# Shaping a minibinder against CysQ

The target was 3'(2'),5'-bisphosphate nucleotidase CysQ from Gammaproteobacteria.

Target sequence: MENQQATLGVIYAPVLERFYYGVLGEGAWKKQGPAEAEAIQVQAKLRSPAIVAGSRSHAGNSLIKFLENIGPHQLTSMGSSLKFCLVAEGSADLYPRLGLTSEWDTAAAQAVVEAAGGKITMLDMQPLRYNTKDSLLNPFFFVFGDSSVDWSQYLEREKE

Starting binder sequence: MSIIRKPPRPPKDNDDKELDVDVKIHEDGKKLVFRFRRKKGGRYSYIAVVVEFDEDVDYYTEEELRKIAKTIYEFLKEIR

Here is the predicted structure of the unmutated complex.
């Protein structure tokens, strides 16, 4: 219900001296220190091994099983908002959020990812939304660049 | 969530430029979240800014916050 998309999203990491920003319908950029901003875009074709933003040291059982199901992969990690930016810049193919998260507000990250050509979906691959304005829980989600992949197929192998 | 600064004054009655700022500290103190909503020429635009801190930051000094605010201000001016 309160799922409006930002027309401009900015993620600023002061310690890294880095901005990521996305302008709806125009593109996404990364600005490192005093350097000129550089355009970024997702990795449109899934790599093998897949590069996944996440860490096994904090993984719950659902994420561990998911990672086994996707086959060959490499993990990379950053702070929570910055994992979205790894996908937006093409450094990661996927950020799967399958457990409890401290992400309260994804509006800025969503603008950056989508401006970079990526997608953020709920686990059923529908567009991301949350139903409470208190945001006590963010929904679980996928962030990814290759729009042809149905990541929900790896959540649990359903017996048919 | 806790608020680290006083709420801003309400904007004056200016329907063409409504600046509505929501500031939120993330539970673990790792983020500041700003949301700006503007109404201009009958349309709304929505600007979301997140400041991502190092995972070991527990609080911010006034000087650090001032630098961050200035950096964000100059950045937003530069890109639009």
């Amino acid at each position: 219900m309160e799922n409006q998309q930002a027309t401009l999203g900015v993620i600023y990491a002061p310690v890294l001296e880095r901005f990521y920003y996305g302008v709806l319908g125009e593109g996404a950029w990364k600005k490192q220190g005093p350097a000129e901003a550089e355009a970024i875009q997702v990795q449109a074709k899934l790599r093998s091994p897949a590069i996944v933003a996440g860490s096994r040291s904090h993984a719950g059982n659902s994420l561990i099983k998911f990672l086994e199901n996707i086959g060959p992969h490499q993990l990379t990690s950053m702070g929570s908002s910055l994992k979205f930016c790894l996908v937006a810049e093409g450094s990661a193919d996927l950020y799967p959020r399958l457990g409890l998260t401290s992400e309260w507000d994804t509006a800025a990250a969503q603008a950056v990812v989508e401006a970079a050509g990526g997608k953020i979906t709920m686990l059923d691959m529908q567009p991301l939304r949350y139903n409470t304005k208190d945001s006590l829980l963010n929904p679980f989600f996928f962030v990814f660049g290759d729009s042809s992949v149905d990541w929900s197929q790896y959540l649990e192998r359903e017996k048919e | 969530m806790s608020i680290i600064r006083k709420p801003p004054r309400p904007p004056k009655d200016n329907d063409d430029k409504e600046l509505d700022v929501d500031v939120k500290i993330h539970e673990d103190g790792k983020k500041l979240v700003f949301r700006f909503r503007r109404k201009k020429g009958g349309r709304y635009s929505y600007i979301a800014v997140v400041v991502e801190f190092d995972e070991d930051v527990d609080y911010y000094t006034e000087e650090e916050l001032r630098k961050i605010a200035k950096t964000i201000y100059e950045f937003l001016k530069e890109i639009r």

Every structure and outcome described here was predicted by computation, and none was measured.

## The paired strand and its surroundings

The first design changed binder Val50 to Lys and Phe75 to Ile. Val50, in the third strand, had paired its backbone with target Val10 and Tyr12 and touched Ala108; helical Phe75 had rested against target Val10, Phe19 and Tyr21. The design came out behind in the prediction, so the starting binder remained the template, the best design so far. Lys50 reached target Ser80, Ser81 and Asp105, but the binder shifted and Ile75 lost target Val10 and Tyr21. Either crowding by lysine or a poorer hydrophobic fit could have been responsible.

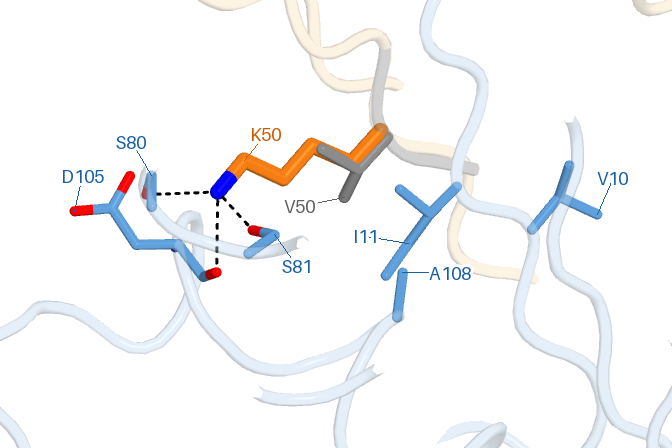
Binder Val50 to Lys, with the old side chain gray, the new one orange, and target residues including Ser80, Ser81 and Asp105 blue. The close-ups each come from a single predicted structure, whose polar contacts are dashed; only those that persist from model to model count as bonds in the text.

Next came Val50 to Ile with Glu52 to Tyr. Further along the strand from Val50, Glu52 had hydrogen-bonded to target Ser80 and Ser81. The prediction was essentially unchanged, and the template stayed. Both new side chains touched target Ile11, perhaps offsetting the lost serine bonds.

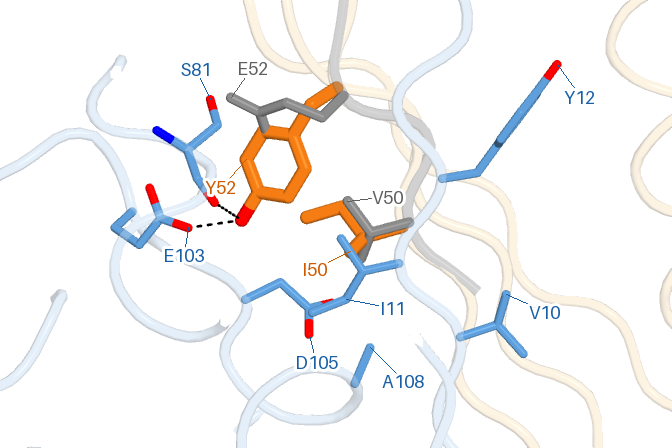
Binder Glu52 to Tyr and Val50 to Ile, near target Ile11, Tyr12 and Ser81.

Another design combined Glu27 to Arg, Val49 to Ser, Asp54 to Gln and Phe75 to Ile. Glu27 had grazed target Trp104, Asp54 had touched target Val15, and Val49 and Phe75 had both covered target Val10. The set was computed to be unfavorable. No reliable bound arrangement emerged, so thinner hydrophobic cover was only a possible cause.

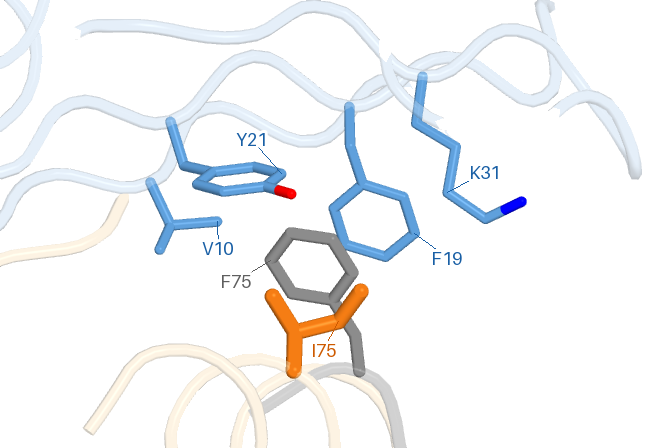
Binder Phe75 to Ile, with target Val10, Phe19, Tyr21 and Lys31.

In the binder's second strand, Lys31 to Glu accompanied Arg35 to Ile. The old residues had formed salt bridges with target Glu103 and Asp105 respectively, and the lysine had also bonded to target Ser80 and Ser81. The pair was predicted to be harmless, though it was not kept. Glu31 hydrogen-bonded to target Ser81 and Ile35 made no lasting contact, suggesting that those salt bridges were dispensable.

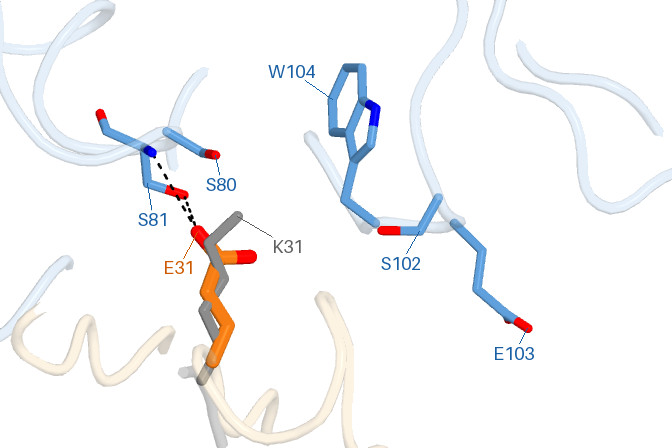
Binder Lys31 to Glu, beside target Ser80, Ser81 and Glu103.

Glu52 to Gln was tried with Thr71 to Arg. Glu52 had lain against target Gly79, Ser81 and Leu82, and helical Thr71 against target Tyr12 and Phe19. This design came out ahead in the prediction and became the template. Both positions kept that packing, while Gln52 bonded to the backbone of target Ser81 instead of Ser80. A neutral amide may have been easier to bury than a carboxylate, or arginine may have covered the aromatic rings better.

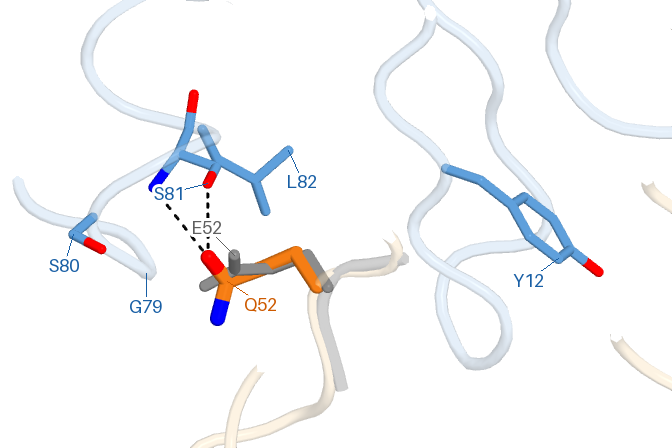
Binder Glu52 to Gln, among target Gly79, Ser80, Ser81 and Leu82.

The following design carried Glu27 to Thr, Val33 to Ala, Val50 to Pro and Phe75 to Tyr. Glu27 and Val33 had brushed target Ser102 and Asp105 respectively, Val50 had paired with the target strand, and Phe75 had met target Val10, Phe19, Tyr21 and Lys31. By the model, it was far less likely to bind, and it could not be placed with confidence. Proline lacks a backbone amide hydrogen and plausibly broke the strand pairing, although the other replacements may have contributed.

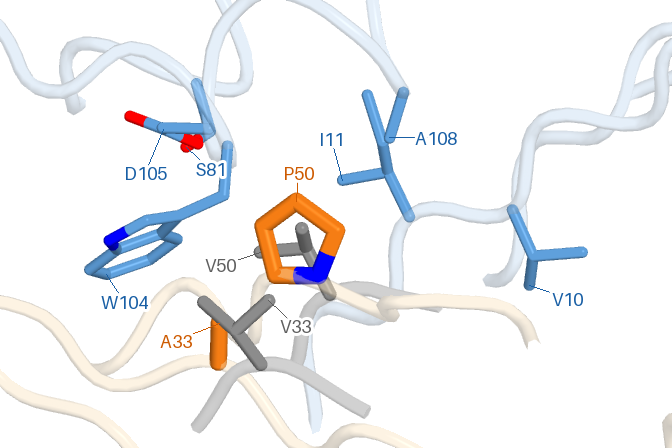
Binder Val50 to Pro and Val33 to Ala, near target Val10, Trp104 and Asp105.

Val33 to Tyr and Val50 to Thr altered the same light contact with target Asp105 and the same paired strand position. The design was predicted to bind more tightly, and both replacements entered the template. Tyr33 lay against target Trp104 and Asp105 and hydrogen-bonded to the latter, while Thr50 preserved the pairing. The ring probably filled space that valine could not reach, though its effect was not isolated.

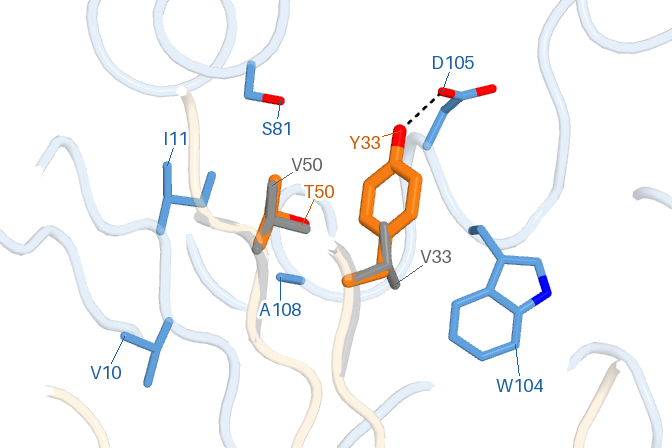
Binder Val50 to Thr and Val33 to Tyr, near target Val10, Trp104 and Asp105.

## The sheet's flanks and the helix

Tyr46 to Trp came with Glu55 to Met. Tyr46 had run along target Gln4 through Thr7, whereas Glu55 had only skimmed target Gly79 and Ser80. The design came out level in the prediction and was set aside. Trp46 gained backbone pairing with target Leu8 but lost Gln4 and Gln5, apparently an even trade; Met55 found no steady partner.

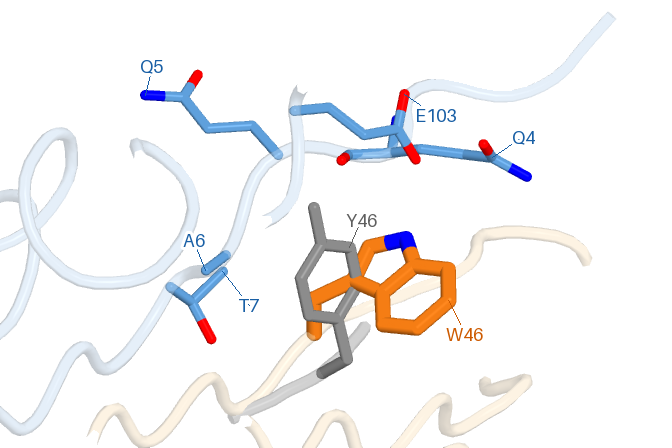
Binder Tyr46 to Trp, alongside target Gln4, Gln5, Ala6 and Thr7.

Binder Pro8 to Glu was paired with Arg35 to Pro. Pro8 had made no stable target contact, while Arg35 had leaned on target Trp104. These replacements were predicted to be very harmful. Neither new residue engaged the target, and binder Lys24, Lys31 and Tyr33 also lost interactions, as though proline had distorted the sheet that presented them.

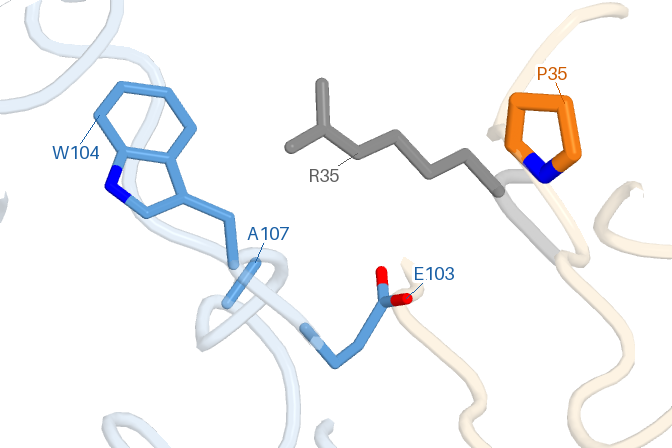
Binder Arg35 to Pro, with target Glu103, Trp104 and Ala107.

Asp22 to Val and Arg71 to Phe replaced a residue touching target Trp104 and one covering target Tyr12 and Phe19. The design fell far behind in the prediction. The new residues kept those partners, but binder Ile68 lost target Tyr12 and Pro14, hinting that the helix sat less well.

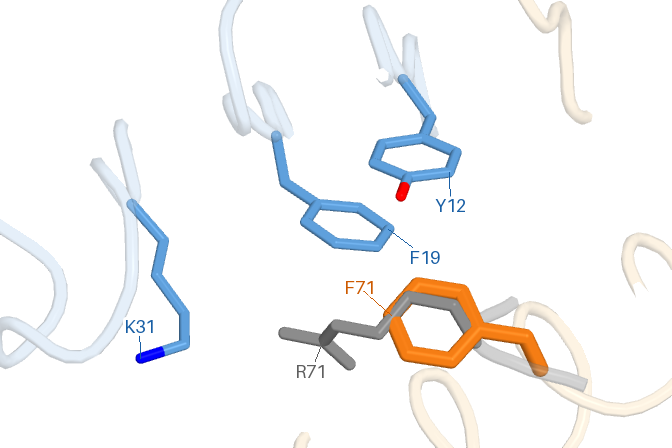
Binder Arg71 to Phe, facing target Tyr12, Phe19 and Lys31.

Lys24 to Ser with Arg71 to Pro involved the same target patches, since Lys24 had also rested on target Trp104. Binding was predicted to be much weaker. Ser24 lost the tryptophan, Pro71 scarcely reached target Tyr12 and Phe19, and Ile68 again came away. Proline likely disturbed the helix, and the shorter serine may have added to the cost.

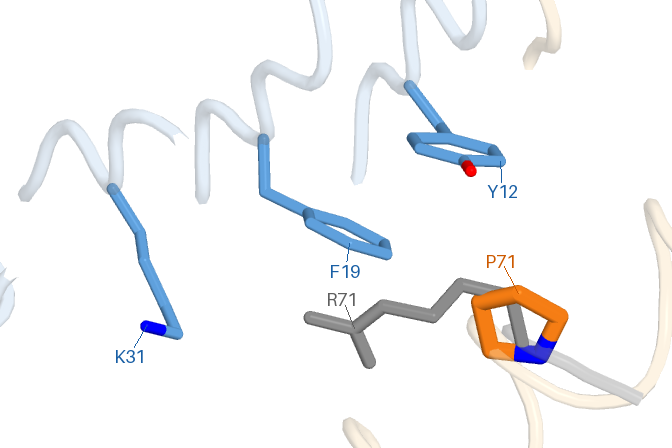
Binder Arg71 to Pro, facing target Tyr12, Phe19 and Lys31.

In the third strand, Tyr44 to Ser joined Ile47 to Asn. Tyr44 had lacked a consistent partner, and Ile47 had touched target Leu8. The pair was computed to be neutral, leaving the template as it was. Asn47 still met target Leu8, so this contact seemed not to require a hydrophobic side chain.

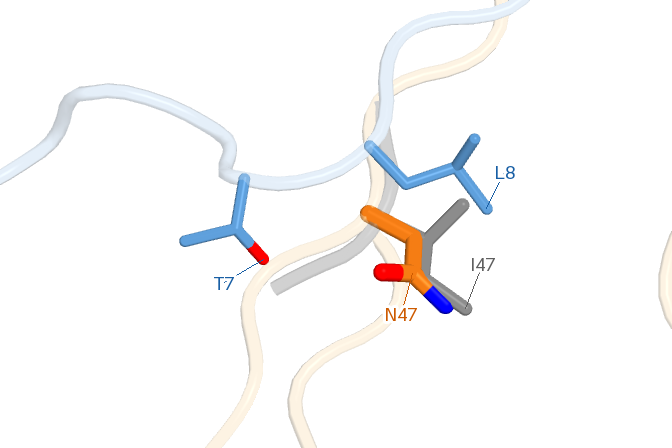
Binder Ile47 to Asn, beside target Thr7 and Leu8.

Arg35 to Ile was then combined with Gln52 to Glu. Arg35 had touched target Trp104, and Gln52 had bonded to target Ser80 and Ser81. By the model, this design was less likely to bind. Both positions kept their contacts, which left the result largely unexplained, although Ile68 lost its packing. Because Ile35 had been tolerated in an earlier pair, the restored charge at 52 was the likelier cause.

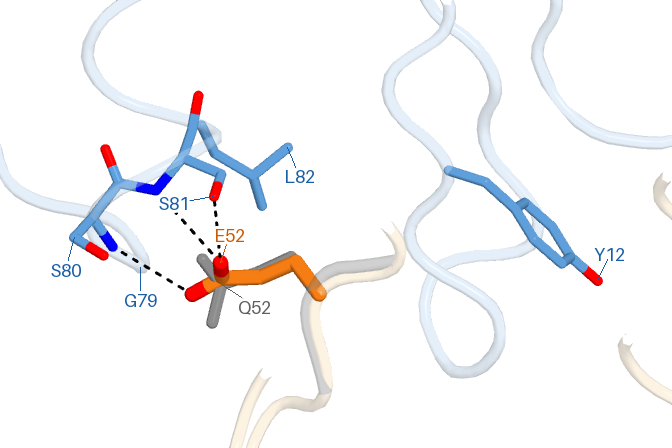
Binder Gln52 to Glu, among target Gly79, Ser80, Ser81 and Leu82.

Val51 to Phe and Arg71 to Phe changed residues that had shared target Tyr12, with Val51 also touching target Pro14 and Arg71 target Phe19. The combination was computed to be unfavorable. Phe51 kept only the tyrosine, Phe71 had no steady contact, and Ile68 disengaged. The added rings may have crowded the space between strand and helix.

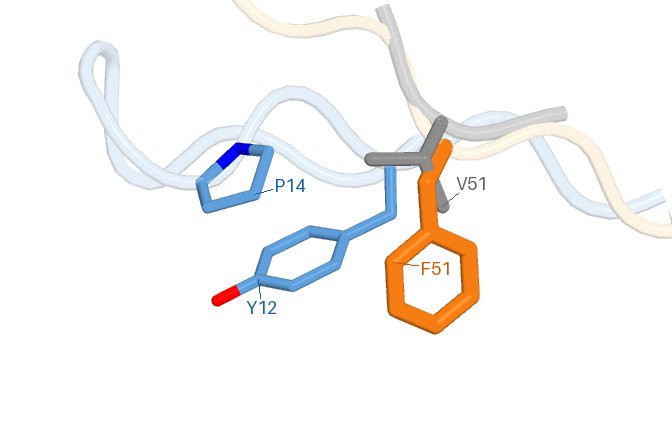
Binder Val51 to Phe, next to target Tyr12 and Pro14.

## The target's N-terminal segment and the Trp104 patch

One design brought together Tyr33 to Phe, Ser45 to Glu, Tyr46 to Arg and Tyr59 to Asn. Tyr33 had contacted target Trp104 and Asp105, Ser45 had grazed target Thr7, Tyr46 had followed target Gln4 through Thr7, and Tyr59 had no regular partner. The set was predicted to be helpful and became the template. Phe33 kept its packing without the hydrogen bond, while Glu45 and Asn59 stayed peripheral. Arg46 added bonds to the backbone of target Asn3, Gln5 and Leu8, and binder Lys31 gained a salt bridge with target Asp105. These polar contacts may have helped, but no single replacement could be credited.

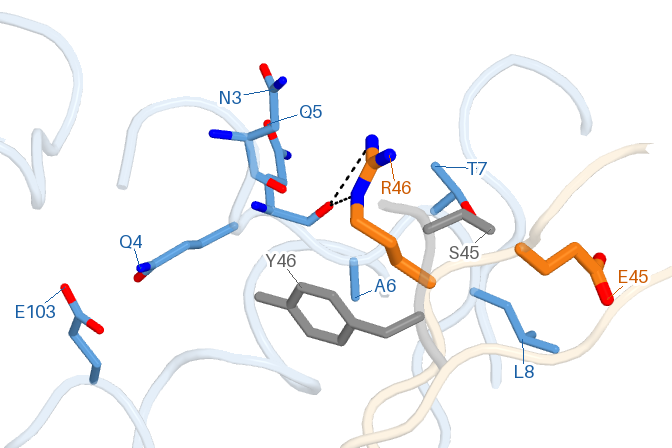
Binder Tyr46 to Arg and Ser45 to Glu, along target Asn3 through Leu8.

Lys24 to Ser returned with Asp54 to Glu, at positions that had touched target Trp104 and Val15 respectively. This design was predicted to bind more weakly. Glu54 kept its contact, whereas Ser24 lost the tryptophan, which binder Pro7 now touched. Lysine's long hydrocarbon stem may have been the better cover for that ring.

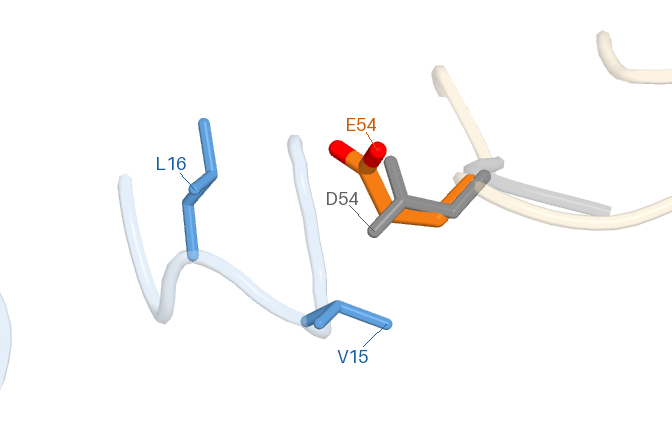
Binder Asp54 to Glu, beside target Val15 and Leu16.

Arg46 to Leu and Arg71 to Phe replaced the arginines that had bonded to the target's N-terminal backbone and covered target Tyr12 and Phe19. The pair was computed to be strongly unfavorable. Leu46 touched target Gln4 and Ala6 but stayed bonded only to Thr7, and Phe71 lost target Phe19. Every design containing Phe71 had fallen behind, making it the stronger suspect.

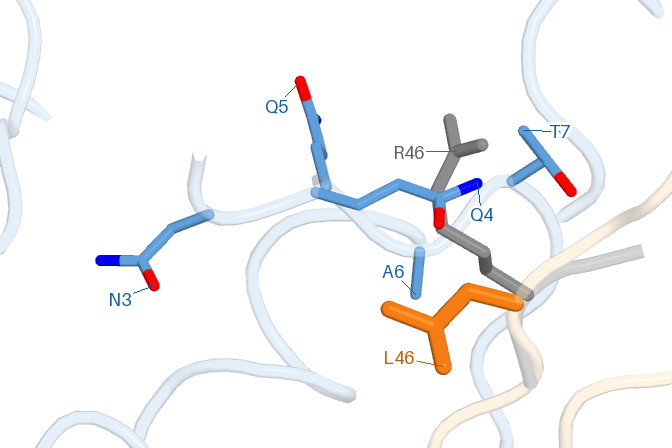
Binder Arg46 to Leu, along target Asn3 through Thr7.

Asp22 to Asn, Phe33 to Tyr, Phe34 to Tyr and Arg46 to Ile came together. Asp22 and Phe34 had brushed target Trp104, Phe33 had covered target Trp104 and Asp105, and Arg46 had held the N-terminal backbone. The changes were predicted to be harmless but were not adopted. Asn22 and Tyr34 remained marginal, and Tyr33 bonded to target Asp105 as binder Lys31 lost its salt bridge. Ile46 made the same contacts as Leu46, suggesting that arginine was not essential there.

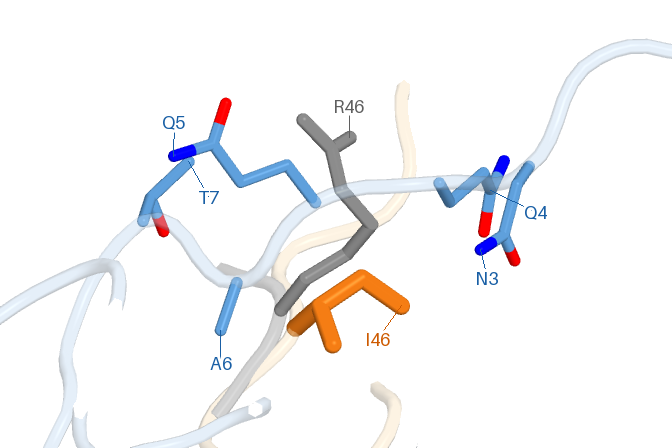
Binder Arg46 to Ile, along target Asn3 through Thr7.

His26 to Gly was tried with Ala48 to Pro. His26, in a loop, had hydrogen-bonded to target Asp105; Ala48 had paired with target Leu8 and Val10 and touched target Ala107 and Ala108. The design came out ahead in the prediction and became the template. Pro48 lost the bond to target Leu8 but kept the other contacts and added target Ala6. Gly26 made no steady contact, and Arg46 lost its bonds to target Gln5 and Thr7. Proline may have fitted snugly among the alanines near the end of the pairing, or glycine may have eased the loop.

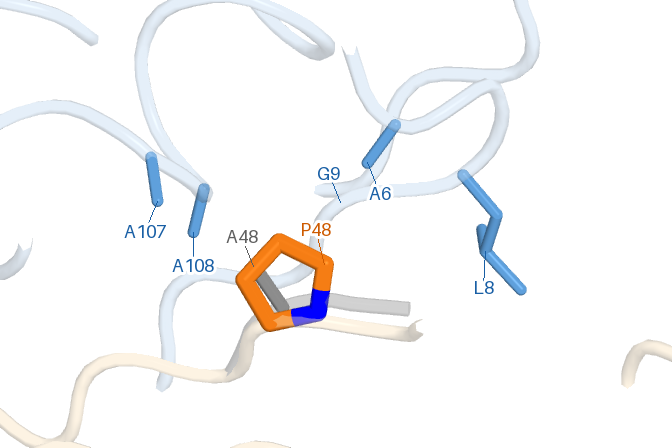
Binder Ala48 to Pro, among target Ala6, Leu8, Ala107 and Ala108.

## The whole interface

That design was the best overall, far ahead of the start in the prediction and with a confidently modelled interface. It carried Gly26, Phe33, Glu45, Arg46, Pro48, Thr50, Gln52, Asn59 and Arg71.

Final binder sequence: MSIIRKPPRPPKDNDDKELDVDVKIGEDGKKLFFRFRRKKGGRYERIPVTVQFDEDVDNYTEEELRKIAKRIYEFLKEIR

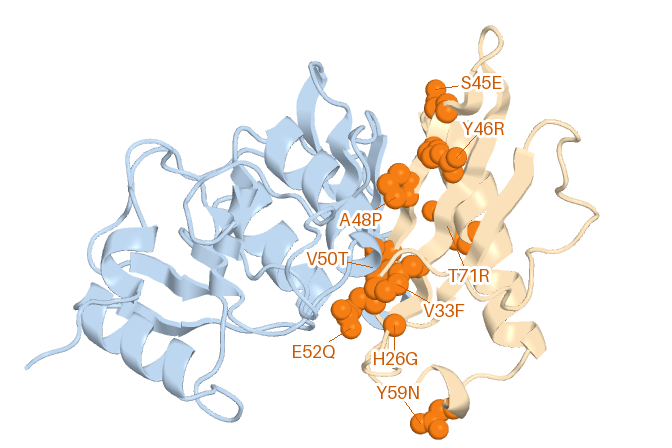
The whole final complex, with the target pale blue, the binder pale orange and side chains that differ from the start as orange spheres.

The predictions favored a binder strand pairing with target Val10 and Tyr12 through positions 48, 50 and 52. The best version had proline at 48 against the target's alanines, compact, branched threonine at 50, and neutral glutamine at 52 beside target Ser80 and Ser81. Valines at 49 and 51, together with helical Ile68, Ile72, Phe75 and Ile79, covered the target's hydrophobic face from Leu8 to Tyr21, and Arg71 lay across target Tyr12 and Phe19. Around target Trp104, the model preferred an aromatic ring at binder position 33 and a long side chain at 24. Binder positions 44, 46 and 47 were more forgiving.

Because replacements always came in groups, these preferences remained inferences. With that caution, the predictions argued against proline at binder positions 35, 50 or 71, lysine at 50, phenylalanine at 51 or 71, and shrinking Lys24 or Phe75.